# Designing a nanobody against a WGR domain-containing protein

The target, a WGR domain-containing protein: MNLFWIKENKYYKIIFQPTLFGTMDVICAWGRIGGNLGNYKVISSKDNKDIELIIEDIKKRRKQRGYSLCS

The starting nanobody, numbered sequentially along its chain: QVQLVESGGGLVQAGGSLRLSCAASGFTPGIPSMAWFRRAPGKEREFVAAIRWNSGETFYTDSVKGRFTISRDHAKNTVSLQMNSLRPEDTAVYYCATSLLFNLEIYWGQGTRVTVSA

In silico complex, binder last:
């Protein structure tokens, strides 16, 4: 559990999960707090620079959509 | 619970071929990838090949590129390893492995023995 955002009754979170072949996946999950199972997607990364770009993009998008980072 | 069962190991002469299979059960739909590892006598377990379950993207350690091919079958929940041009240094117990989404624990099969004679 690395990064977590909230907007009203919605959440968006990022989980960093190591792969079996030496890379890192960025797992994005979102949904309604207290609701049904949410959605997720997996973003493959090639290296740490790629991860930084993926995170920067997500942070910008969440801020634009009015989410608050809770850490 | 998660179960991985390997099959297809055996004794083969150098230059020969074998096809390993791994049957998986007890998973949720969120299997990100499956992989093969191997352990030679007196050595640590090493990565051989992996395949992303949904996209089919493949990864190989350098020593097996061009000789081994990993594939998966969604309908049977299996992953296979076609091993061609086998060498004595490929002798090992081969293990199927996976991890579940949101879970850092790695699940291992029992292993299947491959012996390549000179």
């Amino acid at each position: 559990m690395n990064l977590f955002w909230i907007k009203e009754n919605k959440y968006y979170k990022i989980i960093f999960q190591p792969t079996l072949f030496g890379t890192m996946d960025v797992i994005c999950a979102w949904g309604r707090i207290g609701g049904n199972l949410g959605n997720y997607k997996v973003i493959s990364s090639k290296d740490n620079k790629d991860i930084e770009l993926i995170i920067e993009d997500i942070k910008k998008r969440r801020k634009q959509r009015g989410y608050s980072l809770c850490s | 619970q998660v179960q991985l069962v390997e099959s297809g190991g055996g004794l083969v002469q150098a230059g020969g071929s074998l096809r390993l299979s791994c049957a998986a059960s007890g998973f949720t739909p969120g299997i990100p990838s499956m992989a093969w590892f191997r352990r030679a006598p007196g050595k640590e377990r090493e990565f051989v090949a992996a395949i992303r379950w949904n996209s089919g993207e493949t990864f190989y350690t350098d020593s097996v590129k061009g000789r081994f091919t990993i594939s998966r079958d969604h309908a049977k929940n299996t992953v296979s390893l076609q091993m061609n041009s086998l060498r004595p240094e490929d002798t090992a117990v081969y293990y199927c492995a996976t991890s579940l989404l949101f879970n850092l624990e790695i699940y291992w099969g029992q292993g299947t023995r491959v012996t390549v004679s000179a």

All structures and binding outcomes here are computed predictions, unconfirmed by measurement.

## Trial 1

Once Ser33→Thr + Leu101→Lys + Phe102→Tyr is introduced, the nanobody is predicted to become a weaker binder. In the starting design, which remains our reference, CDR3 residues Leu101 and Phe102 lie against target Ile27 and Tyr40, while Ser33 only grazes target Leu20 and Phe21. The variant cannot be placed reliably. Plausibly, a charge and a hydroxyl suit the hydrophobic face of the target's strands poorly.

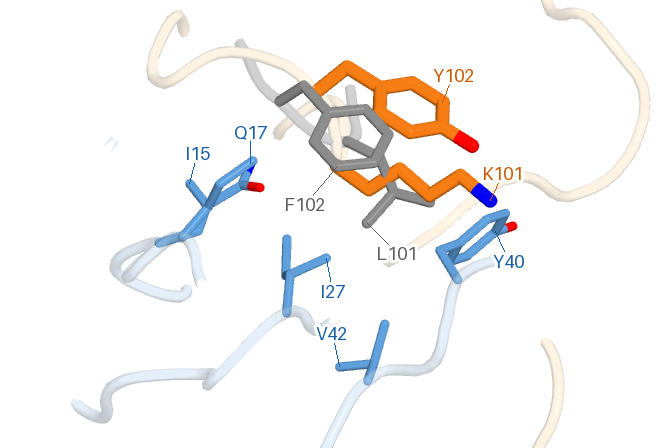
Phe102→Tyr and Leu101→Lys are overlaid on the earlier pose, with old side chains gray, new ones orange, and target residues, including Ile15, Ile27 and Tyr40, blue. In every panel, a dashed line is a polar contact in that particular model; the description keeps to bonds found in a majority of the models.

## Trial 2

In simulations of the complex, the Gly30→Leu + Pro32→Leu + Asn103→Ser variant is predicted to bind more favorably than the reference. In CDR1, Leu32 brushes target Gln17, Asp25, Ile27 and Val42, where proline made no lasting contact, while Leu30 finds no steady partner. Binder Ser103 keeps the backbone hydrogen bond to target Gln17, and the unchanged Ser99 now rests against target Leu20. The loops may simply fit more closely. All three changes carry forward.

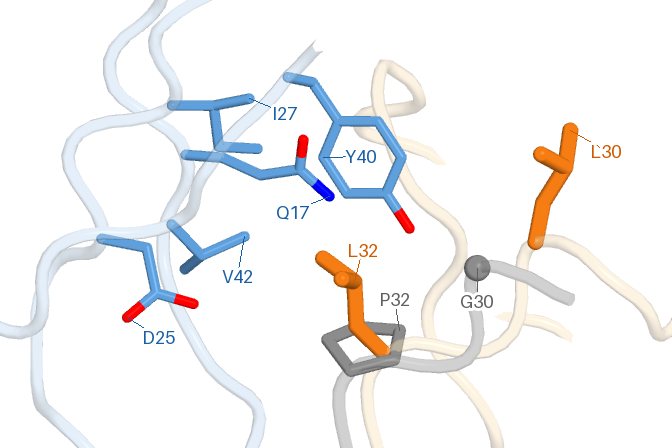
Pro32→Leu and Gly30→Leu appear with target Gln17, Asp25, Ile27, Tyr40 and Val42.

## Trial 3

The Ala35→Tyr + Phe102→His + Ser103→Thr combination seems to hurt predicted binding badly, and it is dropped. In the reference, binder Ala35 meets target Leu20, and Phe102 covers target Ile15, Ile27, Ala29 and Tyr40. No dependable arrangement emerges for the variant. Tyrosine may crowd a space suited to alanine, and histidine may be too polar for the strand surface.

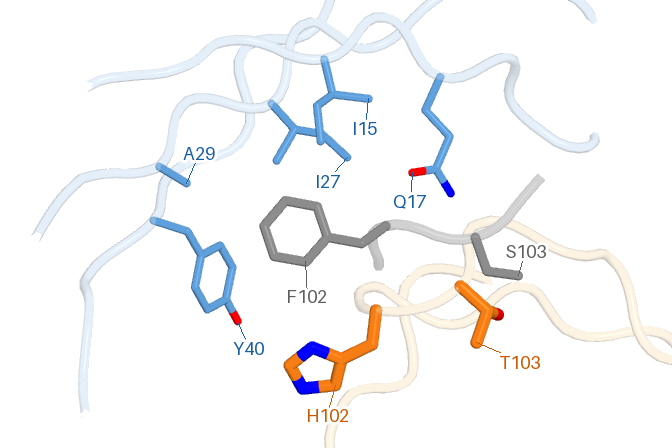
Phe102→His and Ser103→Thr are overlaid on the earlier pose beside target Ile15, Gln17 and Ile27.

## Trial 4

The binder with Leu32→Ser + Ser99→Arg + Leu104→Arg is expected to bind about as avidly as the reference, which stays in place. Arg99 keeps serine's contact with target Leu20, adds packing against Gln17 and Pro18, and hydrogen-bonds to the target backbone at Pro18 and Thr19. Meanwhile, the light contacts of binder positions 32 and 104 shrink, and Phe102 loses its backbone bond to target Gln17. Gains and losses may cancel.

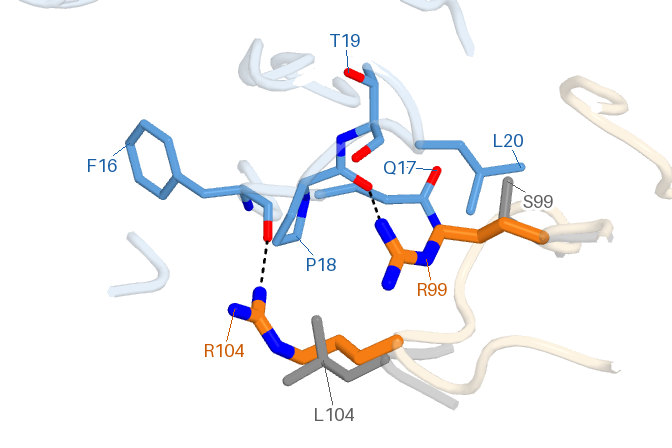
Ser99→Arg and Leu104→Arg appear with the target stretch from Phe16 to Leu20.

## Trial 5

Probably, Leu32→Ile + Ala50→Val + Leu100→His leaves the modelled binder holding the target far less tightly. In the reference, which is kept, Ala50 of CDR2 sits against target Phe21 and Leu100 makes a backbone hydrogen bond to target Gln17. The variant's placement is uncertain. A branched valine could leave too little room for the target's ring, but its effect is not isolated.

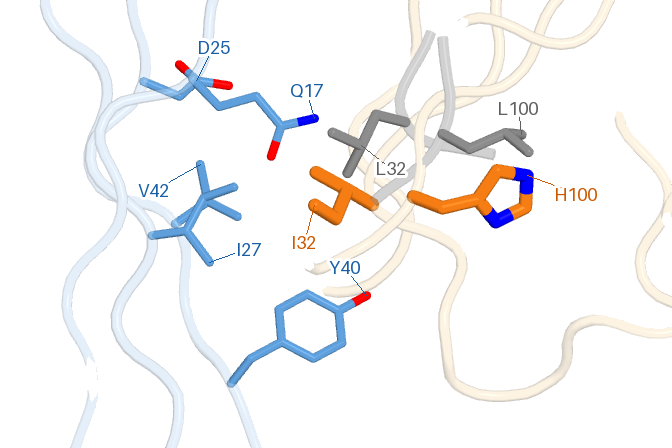
Leu32→Ile and Leu100→His appear with target Gln17, Asp25 and Ile27.

## Trial 6

Swapped into the reference, Phe59→Trp + Phe102→Trp + Ile106→Lys impairs predicted binding and is discarded. Trp59 and Lys106 preserve the contacts with target Phe21 and Leu20, respectively, although binder Arg52 slips off Phe21. Trp102 keeps target Ile15 and Ala29 and reaches Lys13, but gives up Ile27, Tyr40 and the backbone bond to Gln17. The larger rings may force both binder loops to sit differently.

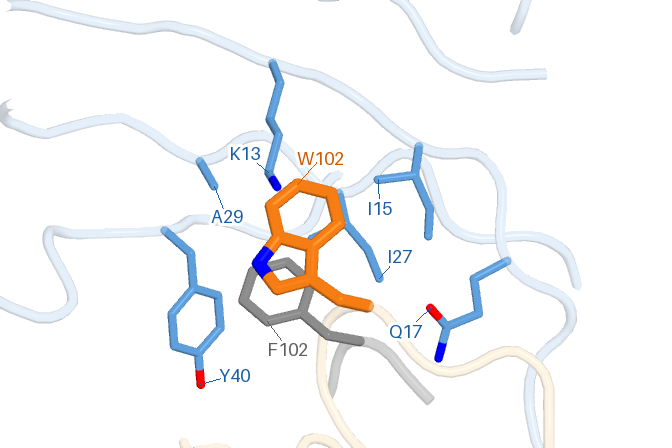
Phe102→Trp appears with target Lys13, Ile15, Gln17, Ile27, Ala29 and Tyr40.

## Trial 7

With Ala50→Leu + Ala97→Gly + Leu101→Phe introduced, the nanobody becomes a much weaker binder in the prediction, so the reference stands. Binder Ala50 had nestled against target Phe21, and Leu101 against target Ile27 and Tyr40, but no trustworthy complex now forms. Extra bulk at either site could spoil the fit. Glycine at 97, where alanine skimmed target Leu20, could also loosen the base of CDR3.

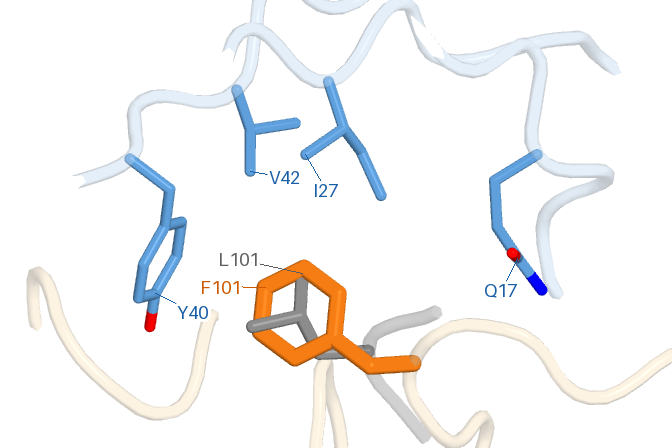
Leu101→Phe appears with target Gln17, Ile27, Tyr40 and Val42.

## Trial 8

Simulated with the target, the Arg52→Lys + Phe59→Met + Ser99→Phe variant is computed to bind far less favorably than the reference and is set aside. Binder Arg52 and Phe59 had both contacted target Phe21, with the arginine also forming a salt bridge to target Asp25 and a hydrogen bond to Ser44. The new contacts are unresolved. Lysine keeps the charge but lacks arginine's flat, multiply bonding tip, which may matter here. Phe99 might also fit poorly beside target Leu20.

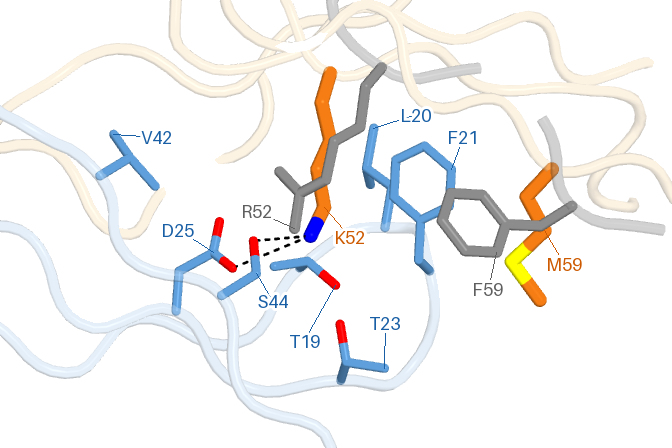
Arg52→Lys and Phe59→Met appear with target Phe21, Asp25 and Ser44.

## Trial 9

The Phe59→His + Ser99→Asn + Glu105→Arg combination seems to help predicted binding, and the variant becomes the reference. His59 still meets target Phe21, Asn99 still meets target Leu20, and binder position 105 has no stable partner before or after. The contacts do not explain this gain.

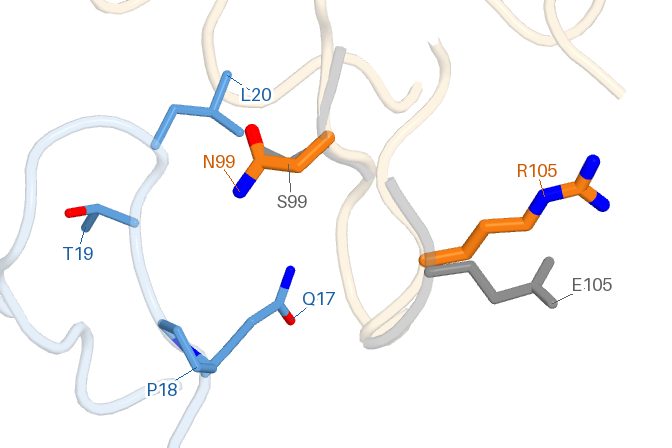
Ser99→Asn and Glu105→Arg appear with target Gln17, Pro18, Thr19 and Leu20.

## Trial 10

The binder with Leu32→Lys + His59→Phe + Asn99→Ser should, by computation, bind less avidly than the reference, which is retained. Where leucine made only glancing contacts, Lys32 presses on target Gln17 and forms a salt bridge with Asp25, but binder Phe102 loses its backbone bond to Gln17. Binder positions 59 and 99 keep their partners. Lysine may compete with binder Arg52 for the same carboxylate, or losing Asn99 may be the cost. A new salt bridge does not guarantee a better design.

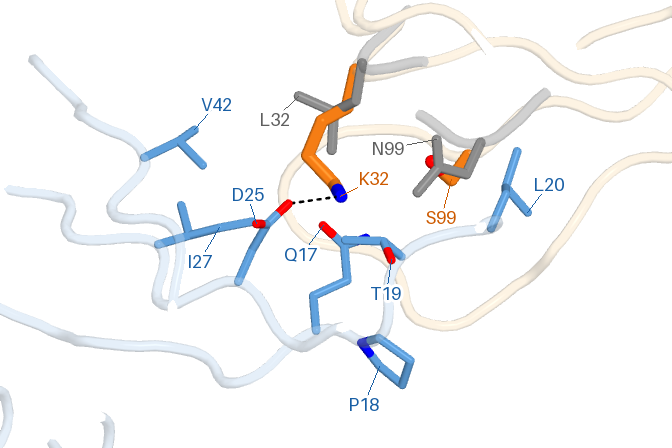
Leu32→Lys and Asn99→Ser appear with target Gln17, Leu20 and Asp25.

## Trial 11

Most likely, Leu32→Ile + Asn99→Ser + Leu104→Asn leaves the modelled binder attached less tightly, and none of it is kept. Ile32, like leucine, touches the target lightly, and Ser99 stays against target Leu20. Asn104 merely skims target Phe16, Gln17 and Pro18, whereas leucine leaned firmly on Gln17. That lost packing may matter, though the return to Ser99, shared with trial 10, is also a suspect.

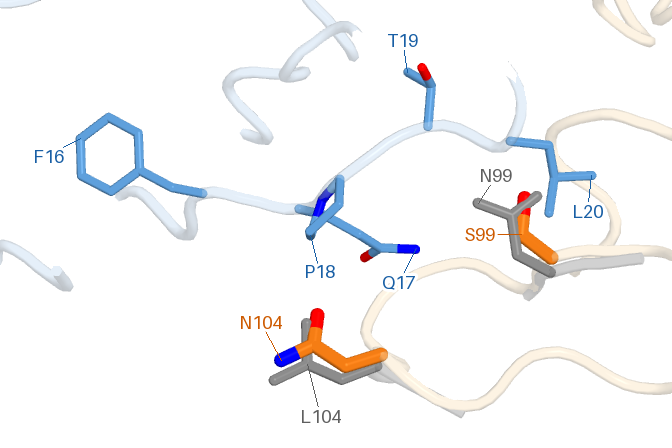
Asn99→Ser and Leu104→Asn appear with the target stretch from Phe16 to Leu20.

## Trial 12

Placed in the reference, Ala35→Asp + Asn99→Phe + Leu104→Tyr severely impairs computed binding and is rejected. Binder Ala35 and Asn99 had both met target Leu20, with Leu104 against target Gln17, but the variant has no well-defined position. Burying a carboxylate beside leucine would probably be costly, and the two aromatic rings may be hard to accommodate.

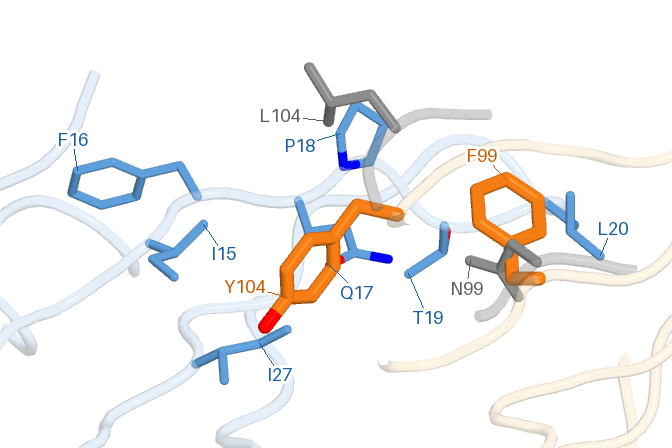
Asn99→Phe and Leu104→Tyr are overlaid on the earlier pose beside target Gln17, Pro18 and Leu20.

## Trial 13

Once Asn99→Val + Leu101→His + Leu104→Arg is introduced, the predicted binder becomes far weaker, and the reference is unchanged. The old side chains engaged target Leu20, the Ile27 and Tyr40 pair, and Gln17, respectively, while the new ones cannot be located with confidence. One reading, consistent with trials 1 and 7, is that the strand surface prefers leucine's nonpolar shape at binder position 101.

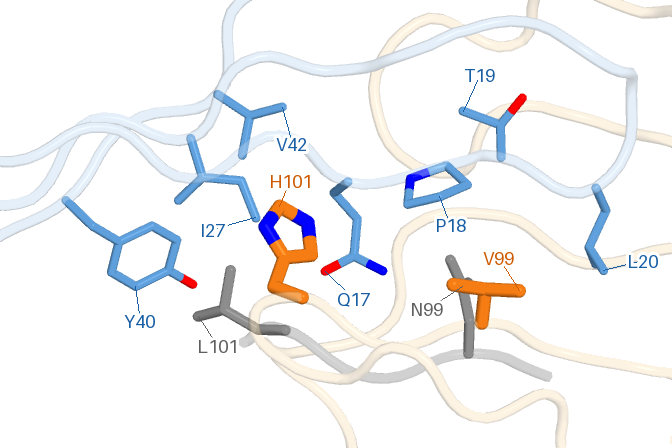
Leu101→His and Asn99→Val appear with target Gln17, Leu20, Ile27 and Tyr40.

## Trial 14

In simulations, the Leu32→Val + Arg52→Glu + Phe102→Met variant is predicted to bind much less favorably than the reference and goes no further. Glu52 still reaches target Phe21 and Ser44, but the salt bridge to Asp25 is gone, and the like charges presumably repel. Met102 trades target Ile27 and Ala29 for Lys13, while binder Ser103 and Leu104 lose their hold on target Gln17. Both CDR2 and CDR3 are disturbed, so neither alone can be blamed.

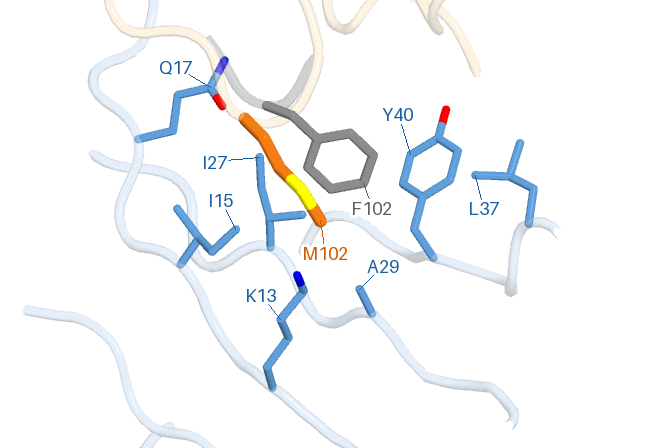
Phe102→Met appears with target Lys13, Ile15, Gln17, Ile27 and Ala29.

## Trial 15

The Arg52→Phe + Asn99→Trp + Leu101→Met combination appears to hurt modelled binding greatly, so the reference holds. No convincing complex is found. Phenylalanine cannot reproduce the salt bridge from binder Arg52 to target Asp25, a likely cost. Trp99 beside target Leu20, or Met101 beside target Ile27 and Tyr40, could contribute too.

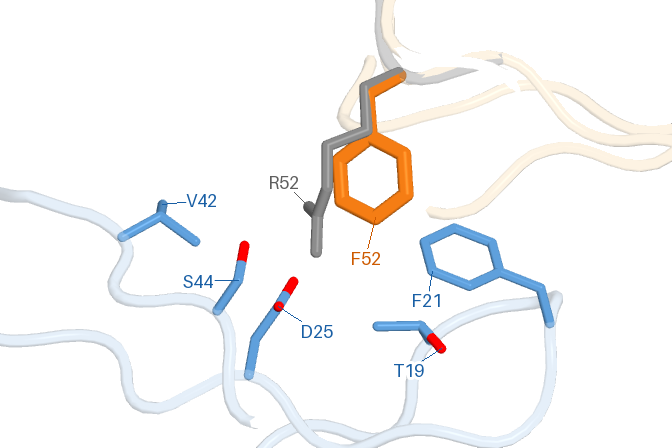
Arg52→Phe is overlaid on the earlier pose beside target Phe21, Asp25 and Ser44.

## Trial 16

The binder with Pro29→Phe + Asn54→Arg + His59→Phe is expected to bind more avidly than the reference, and all three changes are kept. Binder positions 29 and 54 previously had no steady partners. Now Phe29 grazes target Leu37, and Arg54 hydrogen-bonds to target Asn39 and lies against Tyr40. Phe59, like histidine, meets target Phe21.

Elsewhere, binder Leu30 settles onto target Leu37, Asn39 and Tyr40, while Phe102 stops packing against target Ile27 and Leu104 against target Gln17. The broader grip around target Tyr40 plausibly outweighs those losses.

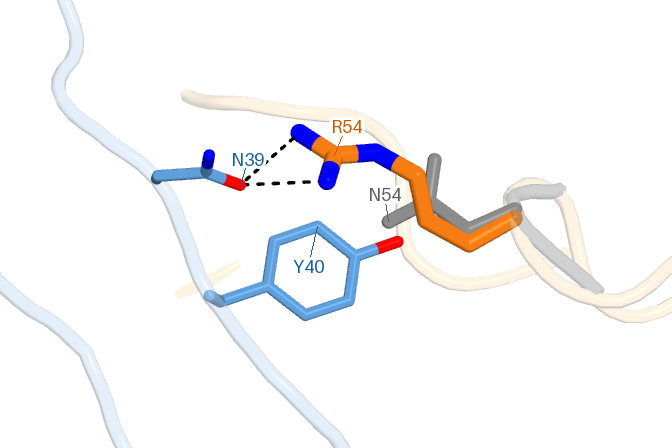
Asn54→Arg appears with target Asn39 and Tyr40, the old binder overlaid on the new pose.

## What this target wants from a binder

The best design comes from trial 16 and is predicted to bind far better than the start: QVQLVESGGGLVQAGGSLRLSCAASGFTFLILSMAWFRRAPGKEREFVAAIRWRSGETFYTDSVKGRFTISRDHAKNTVSLQMNSLRPEDTAVYYCATNLLFSLRIYWGQGTRVTVSA

It carries Pro29→Phe + Gly30→Leu + Pro32→Leu + Asn54→Arg + Ser99→Asn + Asn103→Ser + Glu105→Arg.

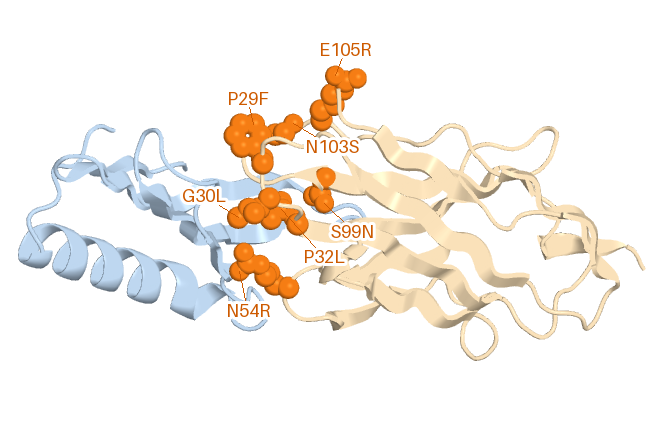
The whole final complex shows the target in pale blue and the binder in pale orange, with side chains that differ from the start as orange spheres.

This interface is modelled with moderate confidence, and changes always came in groups, so preferences at single positions are inferences.

Around the target loop bearing Leu20 and Phe21, the predictions favor a close, mostly nonpolar enclosure. Binder Ala35 and Ile106 meet the leucine, while Phe47, Ala50 and Phe59 surround the phenylalanine, with histidine also tolerated at 59. Binder Arg52 both contacts that ring and pairs with target Asp25. Polar Asn99 touches target Leu20 and hydrogen-bonds to the Pro18 backbone.

On the target's strands, the predictions favor backbone hydrogen bonds from binder positions 100, 102 and 103 to target Gln17, with hydrophobic Leu32, Leu101 and Phe102 together covering target Ile15, Ile27, Ala29 and Tyr40. Binder Leu30 and the long, hydrogen-bonding Arg54 extend the interface around target Asn39 and Tyr40.

The predictions disfavor designs that enlarge the binder's alanines at 35 or 50, replace Arg52, Leu101 or Phe102, or put an aromatic or branched hydrophobic side chain at 99.